User: The target is a MAE-28990/MAE-18760-like HEPN domain-containing protein from Rhizobium.

Target sequence: MQPEVGPHPTLRDLASEIGTVQVYWSYLEAEMRRQLLEGDDRQPDRTPVVYRWRTFIRRALDPATCEELTERLDGIARWRNLLAHGIRSTSANPWQEASAFVECAGFDGVIHRLSIGEIRSLAEEIDRFRRVIRR

Starting nanobody, numbered sequentially: EVQLVESGGGLVQPGGSLRLSCVGSGRISRILSMGWYRQAPGQEPEFLARITLNGYTVYADSVKGRFTISRDLAKSTVYLQMDYLKPEDTAVYYCNARFFSPRDDAWGQGTQVTVSS

The predicted pose of the binder on its target:
């Protein structure tokens, strides 16, 4: 059975998948905020929660576990940041399956093209990571 | 890290079929998607098909309906079933892996497919 991505994705479909990435990222941040309140001193409100959480786990977890979680977080955070701030172009032609993609780049200028299916997979990985870090 | 080895290429008559395999070694969980490309001498590489770790597929229009990408996660293997082959499908076929981090893709060494009567 094919995944739920339709045969003719539209720009609305693409935007929906990008939006899901943002929603799941927000859930991840909420879980991190919950852990910070339960297990650490309060920090200034304006410090980004992901940065505070990385600092927290360095003190709370063994080095091997911390390294593994940090590597996974770094990967998904870079993709999410590129989708949030680095989009260079979008394409969605409902008459062509391969036309639904996003091109994004960060400061290194390297262009990455992500299909709508890949964006959906990233969202699922973000949510899987949230479940992994929940105790 | 991920290393990719393609197999299944060869000589086939027009209208025939081949199944290419790409075996990956390393941590499959770091792979976002895997895909197939081909390159004929003197031409740019051509995208053919891509499948994500969780099963979403996309195909180039030129091969849609004739080629099918699939995967076997237990064997760390992706397949390209090629049907109704034409002489213009003659090329070196490459397997590609993309990661859950924006770094360089992994590429296989390629396998030759020749369609000739």
């Amino acid at each position: 059975m094919q995944p739920e991505v339709g045969p003719h994705p539209t720009l609305r479909d693409l935007a929906s998948e990008i939006g899901t990435v943002q929603v799941y990222w927000s859930y991840l941040e909420a879980e991190m905020r919950r852990q910070l309140l339960e297990g650490d001193d309060r920090q200034p409100d304006r410090t980004p929660v992901v940065y505070r959480w990385r600092t927290f786990i360095r003190r709370a977890l063994d080095p091997a576990t911390c390294e593994e979680l940090t590597e996974r977080l770094d990967g998904i955070a870079r993709w999410r940041n590129l989708l949030a701030h680095g989009i260079r172009s979008t394409s969605a032609n409902p008459w062509q399956e391969a036309s639904a993609f996003v091109e994004c780049a960060g400061f290194d200028g390297v262009i990455h093209r992500l299909s709508i299916g890949e964006i959906r997979s990233l969202a699922e990985e973000i949510d899987r990571f949230r479940r992994v870090i929940r105790r | 890290e991920v290393q990719l080895v393609e197999s299944g290429g060869g000589l086939v008559q027009p209208g025939g079929s081949l199944r290419l395999s790409c075996v990956g070694s390393g941590r499959i969980s770091r792979i976002l998607s895997m895909g197939w490309y081909r390159q004929a001498p003197g031409q740019e590489p051509e995208f053919l098909a891509r499948i994500t770790l969780n099963g979403y597929t996309v195909y180039a229009d030129s091969v849609k309906g004739r080629f099918t990408i699939s995967r076997d996660l237990a064997k760390s293997t992706v397949y390209l079933q090629m049907d109704y082959l034409k002489p213009e499908d003659t090329a070196v076929y490459y397997c590609n892996a993309r990661f859950f981090s924006p770094r360089d893709d992994a590429w296989g060494q390629g396998t030759q497919v020749t369609v000739s009567s």

Every structure and effect on binding here is a computed estimate, not a measurement.

Does F99M make a better binder than the starting design?

Model: No, they are predicted to be on par, so the start remains the running best. In CDR3, Phe99 and Met99 both hydrogen-bond to target Trp79 through their backbone, which may explain why the swap matters little.

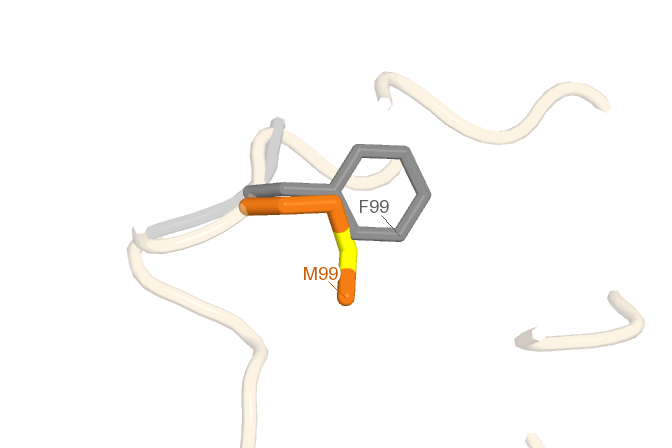
F99M, with the old side chain gray and the new one orange; target residues, blue in close-ups, are too distant to appear. Only one of the repeated predictions is pictured each time, with dashes for its possible hydrogen bonds; only those that persist from model to model count as bonds in the text.

User: Should I prioritize Y56V + F99I?

Model: No, predicted binding falls sharply. In CDR2, Tyr56 lies against target Pro3, Val5, Gly117 and Arg120 and hydrogen-bonds to Glu124. Valine lacks its reach and hydroxyl, but the variant cannot be placed reliably, and Ile99 may share the blame.

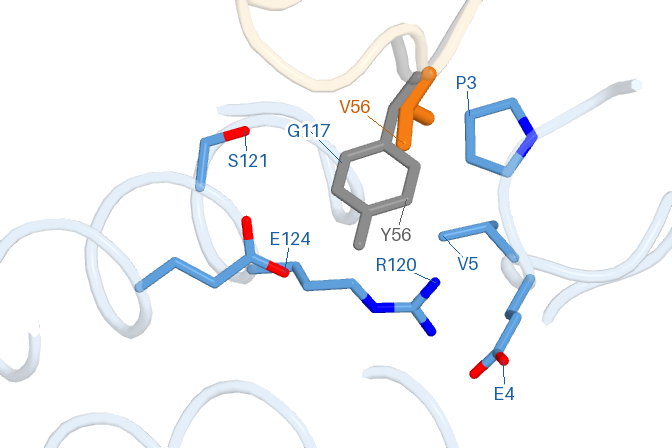
Y56V, overlaid on the earlier pose, near target Pro3, Val5, Gly117, Arg120 and Glu124.

User: Does D105E improve the fit to the target?

Model: Yes, modelled binding improves greatly, making this the running best. Neither Asp105 nor Glu105 in CDR3 touches the target consistently. Binder Arg103 now rests against target Arg78 despite their like charges, while binder Lys64 loses its salt bridge to target Glu97. These contacts do not explain the gain.

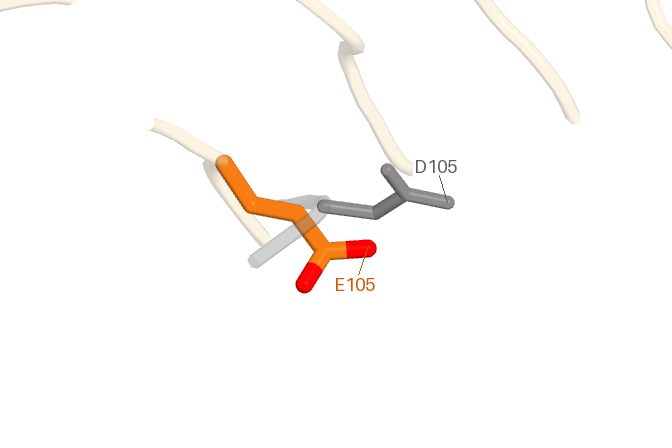
D105E, with no target residue close enough to draw.

User: Is it fair to say R30Y outperforms the running best?

Model: No, it is predicted to underperform. In CDR1, Arg30 lies against target Arg72 and forms a salt bridge with Glu125. Tyr30 touches target Glu71 and Arg72 but cannot form that bridge, suggesting that positive charge is useful here even beside another arginine.

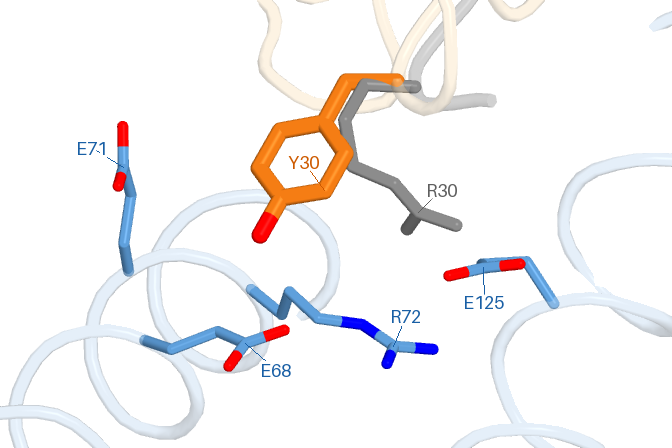
R30Y near target Glu68, Glu71, Arg72 and Glu125.

User: Is T52A + L53A a better binder?

Model: Yes, it is predicted to be, and it becomes the running best. In CDR2, Ala52 keeps threonine's contact with target Gly117 and Glu118. Leu53 only grazes target Ser121 and Arg128, and Ala53 just Ser121. Binder Asn54 gains a backbone hydrogen bond with Ser121. Smaller side chains may let the loop settle against this helix, though neither change is tested alone.

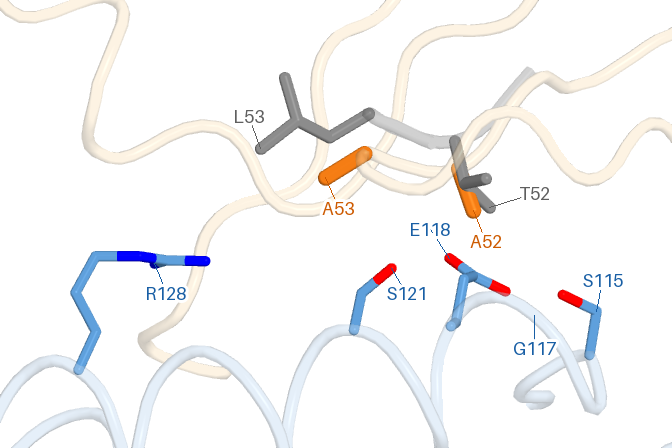
T52A + L53A near target Gly117, Glu118, Ser121 and Arg128.

User: Is N54D + V58T + Y59I + S101D worth prioritizing?

Model: Yes, predicted binding rises, and all four changes carry forward. Asp54 keeps asparagine's contacts with target Gly117 and Ser121 and adds a salt bridge to Arg120. Thr58 meets target Ala98, which position 59 still only brushes, and Asp101 sits more firmly against target Gly75 than serine does. Binder Arg30 loses its bridge to target Glu125. The new charge pair is a plausible contributor, but its share is unknown.

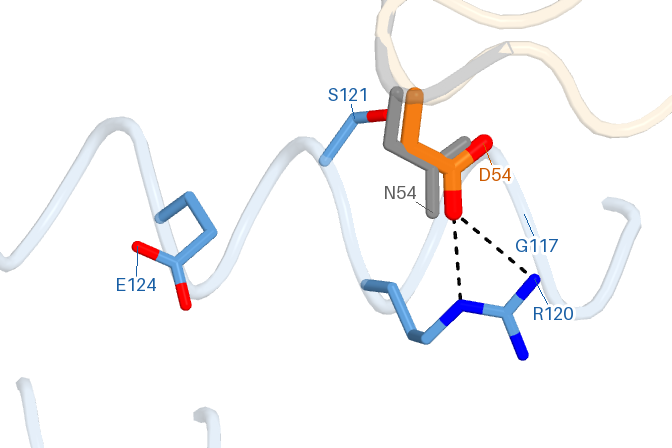
N54D near target Gly117, Arg120, Ser121 and Glu124.

User: Does R50K improve complementarity?

Model: No, modelled binding is about the same, so Arg50 stays. That CDR2 arginine hardly reaches target Glu118, whereas Lys50 forms a salt bridge with it and hydrogen-bonds to the target's Arg113 backbone. Binder Arg98 already engages both, so another partner may add little.

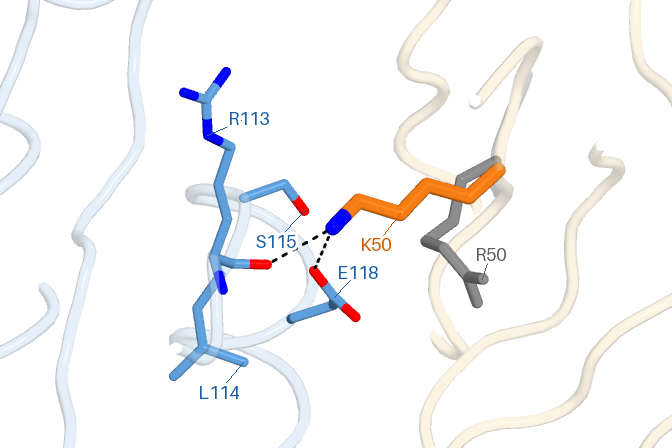
R50K near target Arg113, Leu114, Ser115 and Glu118.

User: Does A53L + R98P + P102T + R103Q outperform the running best?

Model: No, it is predicted to do far worse, with no dependable pose. Proline cannot supply Arg98's bonds to target Arg113 and Glu118. The variant also replaces Pro102, which nestles against target Arg78, Trp79 and Leu82, and Arg103 beside it, while restoring bulk at 53. Any of these could contribute.

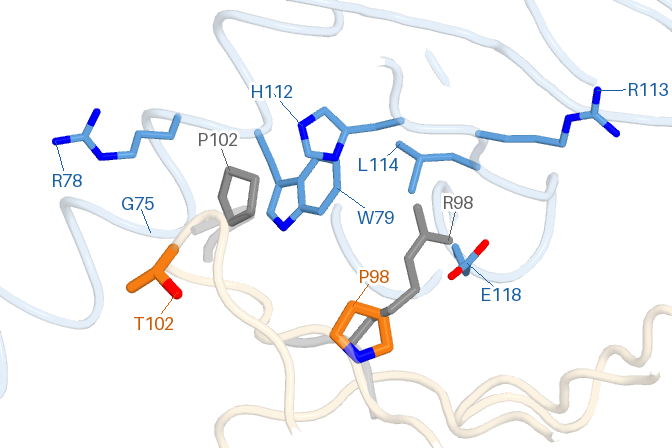
P102T and R98P, overlaid on the earlier pose, near target Arg78, Trp79, Arg113 and Glu118.

User: Would P102M + R103Y be a better binder?

Model: No, a far poorer one is predicted. Met102 still touches target Arg78, Trp79 and Leu82, and Tyr103 keeps the Arg78 contact without the charge repulsion. The contacts therefore do not explain the drop. Proline's rigidity may help shape CDR3, but the two changes cannot be separated.

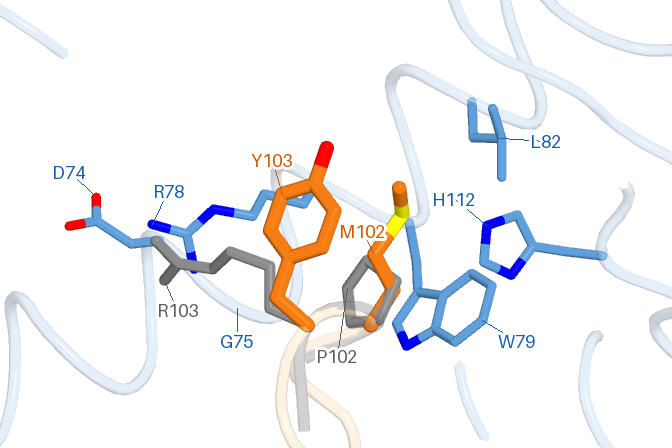
P102M + R103Y near target Arg78, Trp79 and Leu82.

User: Should I prioritize F100Y?

Model: There is no particular reason to, as predicted binding is about level. Both CDR3 rings lie against target Ser121, Leu122 and Glu125, with a backbone-to-backbone hydrogen bond to Ile76. The hydroxyl appears to add nothing, and Phe100 stays.

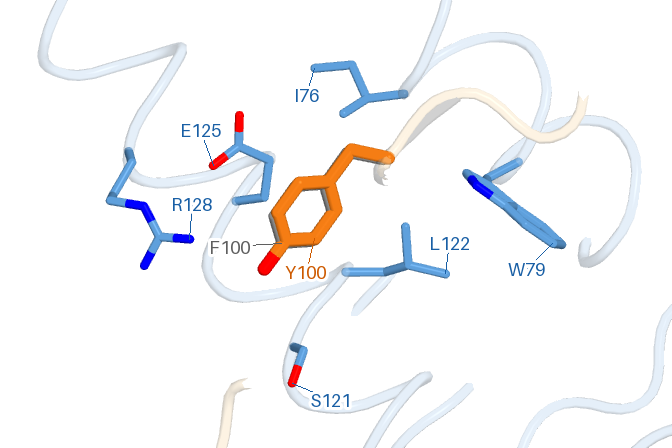
F100Y near target Ile76, Ser121, Leu122 and Glu125.

User: Does F99Y improve the interface?

Model: No, computed binding is essentially unchanged, so Phe99 stays. Like methionine, tyrosine preserves the backbone hydrogen bond to target Trp79, consistent with a side chain that has little direct role.

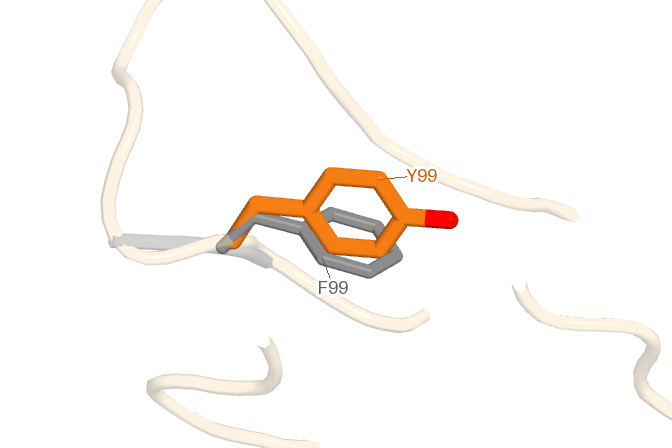
F99Y, with no target residue near enough to show.

User: Can I say R27F + S33G outperforms the running best?

Model: No, it underperforms in the predictions. In CDR1, Arg27 forms a salt bridge with target Glu71, while Phe27 finds no lasting partner. Ser33 hydrogen-bonds to target Glu118, which Gly33 scarcely touches. Losing either polar link to these acidic residues could be costly.

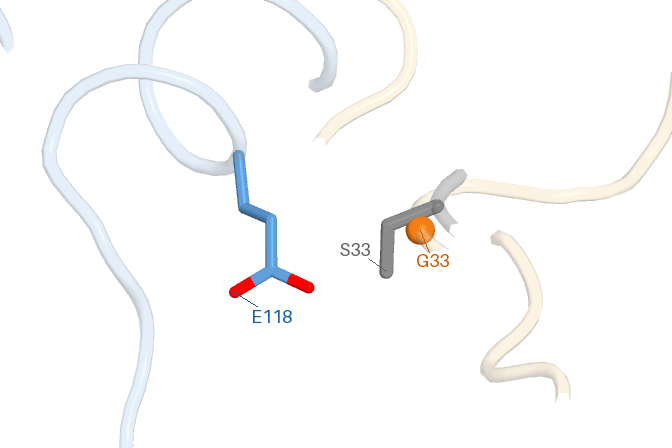
S33G beside target Glu118.

User: Is I59W + D101L the better binder?

Model: No, it is predicted to be much poorer. Trp59 makes fuller contact than isoleucine, against target Glu97 and Ala98, while Leu101 meets target Glu71 instead of Gly75. Binder Asp54 and Phe100 lose their backbone hydrogen bonds, and Pro102 leaves target Arg78. The added bulk may unseat the loops.

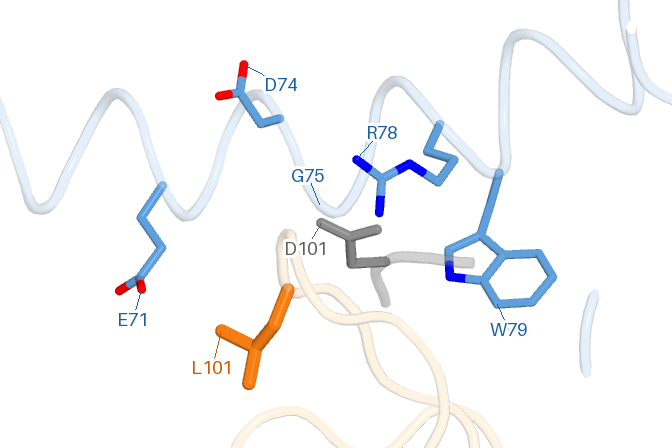
D101L near target Glu71, Gly75 and Arg78.

User: Does S33N + D101E deserve priority?

Model: No, expected binding falls steeply. Asn33 keeps serine's hydrogen bond to target Glu118 but not its close packing, and Glu101 shifts from target Gly75 to the like-charged Glu71. Binder Arg50 gains a bridge to Glu118, but Arg98 loses its bonds to target Glu118 and Arg113, and Phe99 its bond to Trp79. Either longer side chain might displace CDR3.

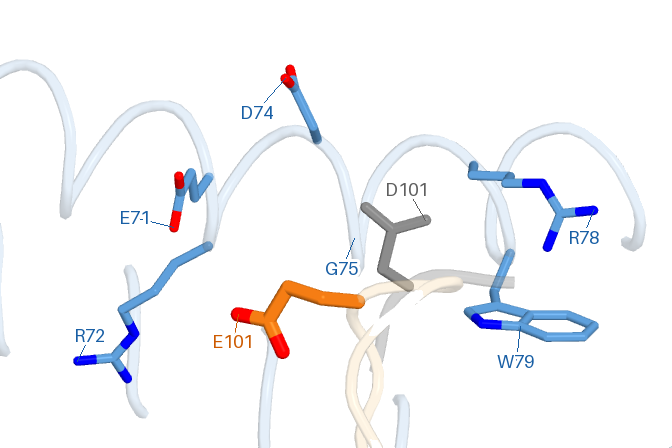
D101E near target Glu71, Asp74 and Gly75.

User: Does R30G + Y56I give a better fit?

Model: No, modelled binding worsens greatly. In the running best, Arg30 now pairs with target Glu68 and lies against Arg72, while Gly30 holds neither. Tyr56 covers target Ser115, Ile116 and Gly117, whereas Ile56 touches Gly117 and Arg120. Both losses may matter, echoing the earlier steps at these positions.

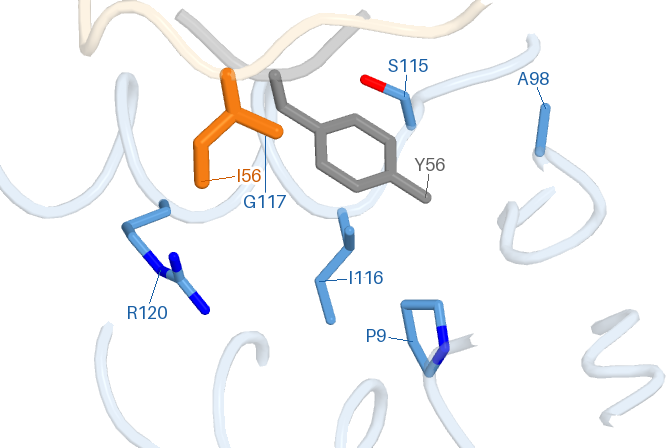
Y56I near target Ser115, Ile116, Gly117 and Arg120.

User: Does R30D + D54Q + P102M + R103T outperform the running best?

Model: No, it is predicted to fall far short, and its placement is uncertain. Asp30 reverses the charge that pairs with target Glu68, Gln54 removes the one that pairs with Arg120, and both CDR3 residues against target Arg78 are replaced. No single cause can be picked out.

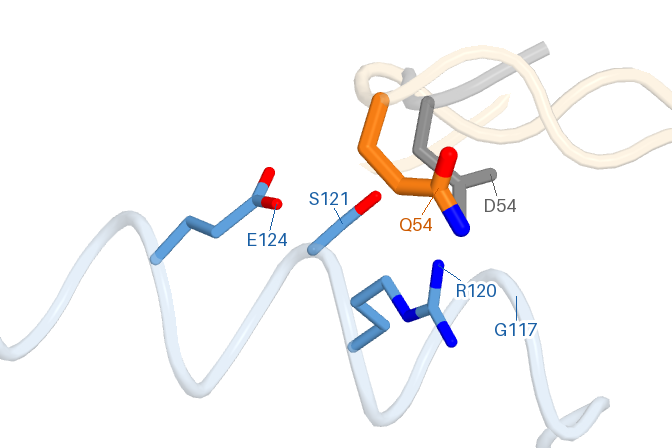
D54Q near target Gly117, Arg120, Ser121 and Glu124.

User: Is D54Q + F100N + D101H + R103Y a better binder?

Model: No, it is far poorer in the predictions. Gln54 touches target Arg120 without a salt bridge. Asn100 keeps the backbone bond to target Ile76 but loses the ring's contact with Ser121 and Leu122. His101 gains a hydrogen bond to target Asp74, and Tyr103 trades target Arg78 for Asp108 and His112. These new contacts apparently fail to compensate.

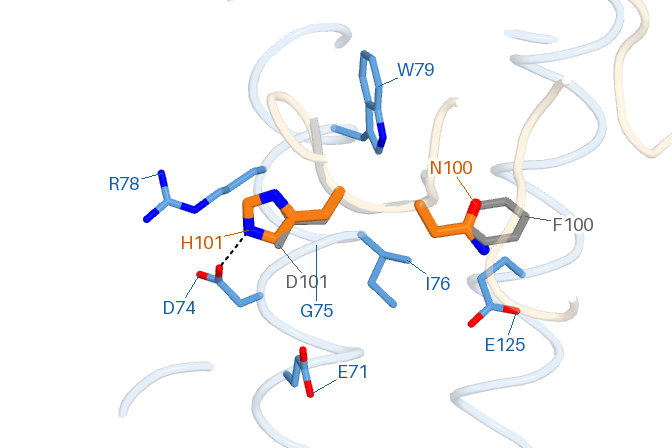
F100N and D101H near target Asp74, Gly75, Ile76 and Glu125.

User: Should I prioritize T57I + F100L?

Model: No, predicted binding falls. Binder position 57 only skims target Ala98 either way. Leu100 keeps target Ile76 and Glu125 but, like asparagine, loses Ser121 and Leu122. This suggests an aromatic ring fills the site better, although Ile57 could also contribute.

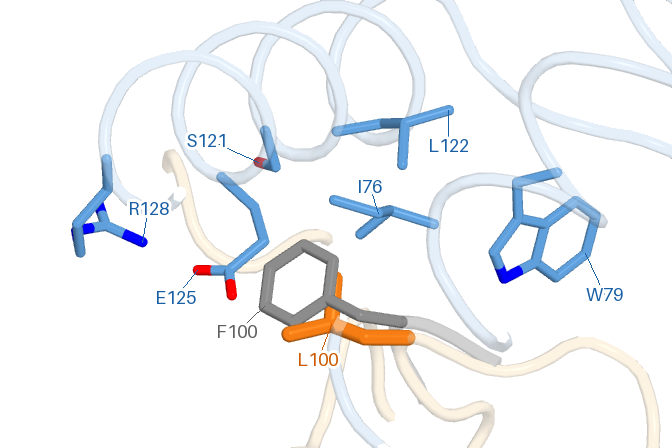
F100L near target Ile76, Ser121, Leu122 and Glu125.

User: Which design is best overall, and what does this target want?

Model: The best carries T52A + L53A + N54D + V58T + Y59I + S101D + D105E. It is predicted to bind far better than the start, with a confidently modelled interface.

Its sequence: EVQLVESGGGLVQPGGSLRLSCVGSGRISRILSMGWYRQAPGQEPEFLARIAADGYTTIADSVKGRFTISRDLAKSTVYLQMDYLKPEDTAVYYCNARFFDPRDEAWGQGTQVTVSS

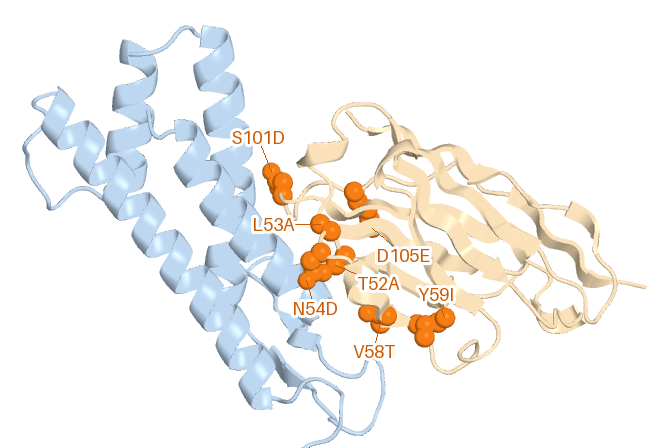
The final complex, with the target pale blue, the binder pale orange and the changed side chains as orange spheres.

The predictions favor arginines at binder positions 27 and 30 for target Glu71 and Glu68, with Ser33 and Arg98 holding target Glu118. In CDR2, they favor small residues at 52 and 53, Asp54 opposite target Arg120, and Tyr56 over target Ser115 to Gly117.

In CDR3, they favor an aromatic ring at 100 against target Ser121, Leu122 and Glu125, a short side chain at 101 beside Gly75, and Pro102 with Arg103 at the patch around Arg78. Glu105 brings a large predicted gain without steady target contact. Position 99 bonds through its backbone and accepts methionine or tyrosine.

The predictions discourage removing the paired charges, shrinking the rings at 56 or 100, lengthening 101, or replacing Pro102 and Arg103. Most of this evidence comes from combined changes, so the individual preferences remain inferences.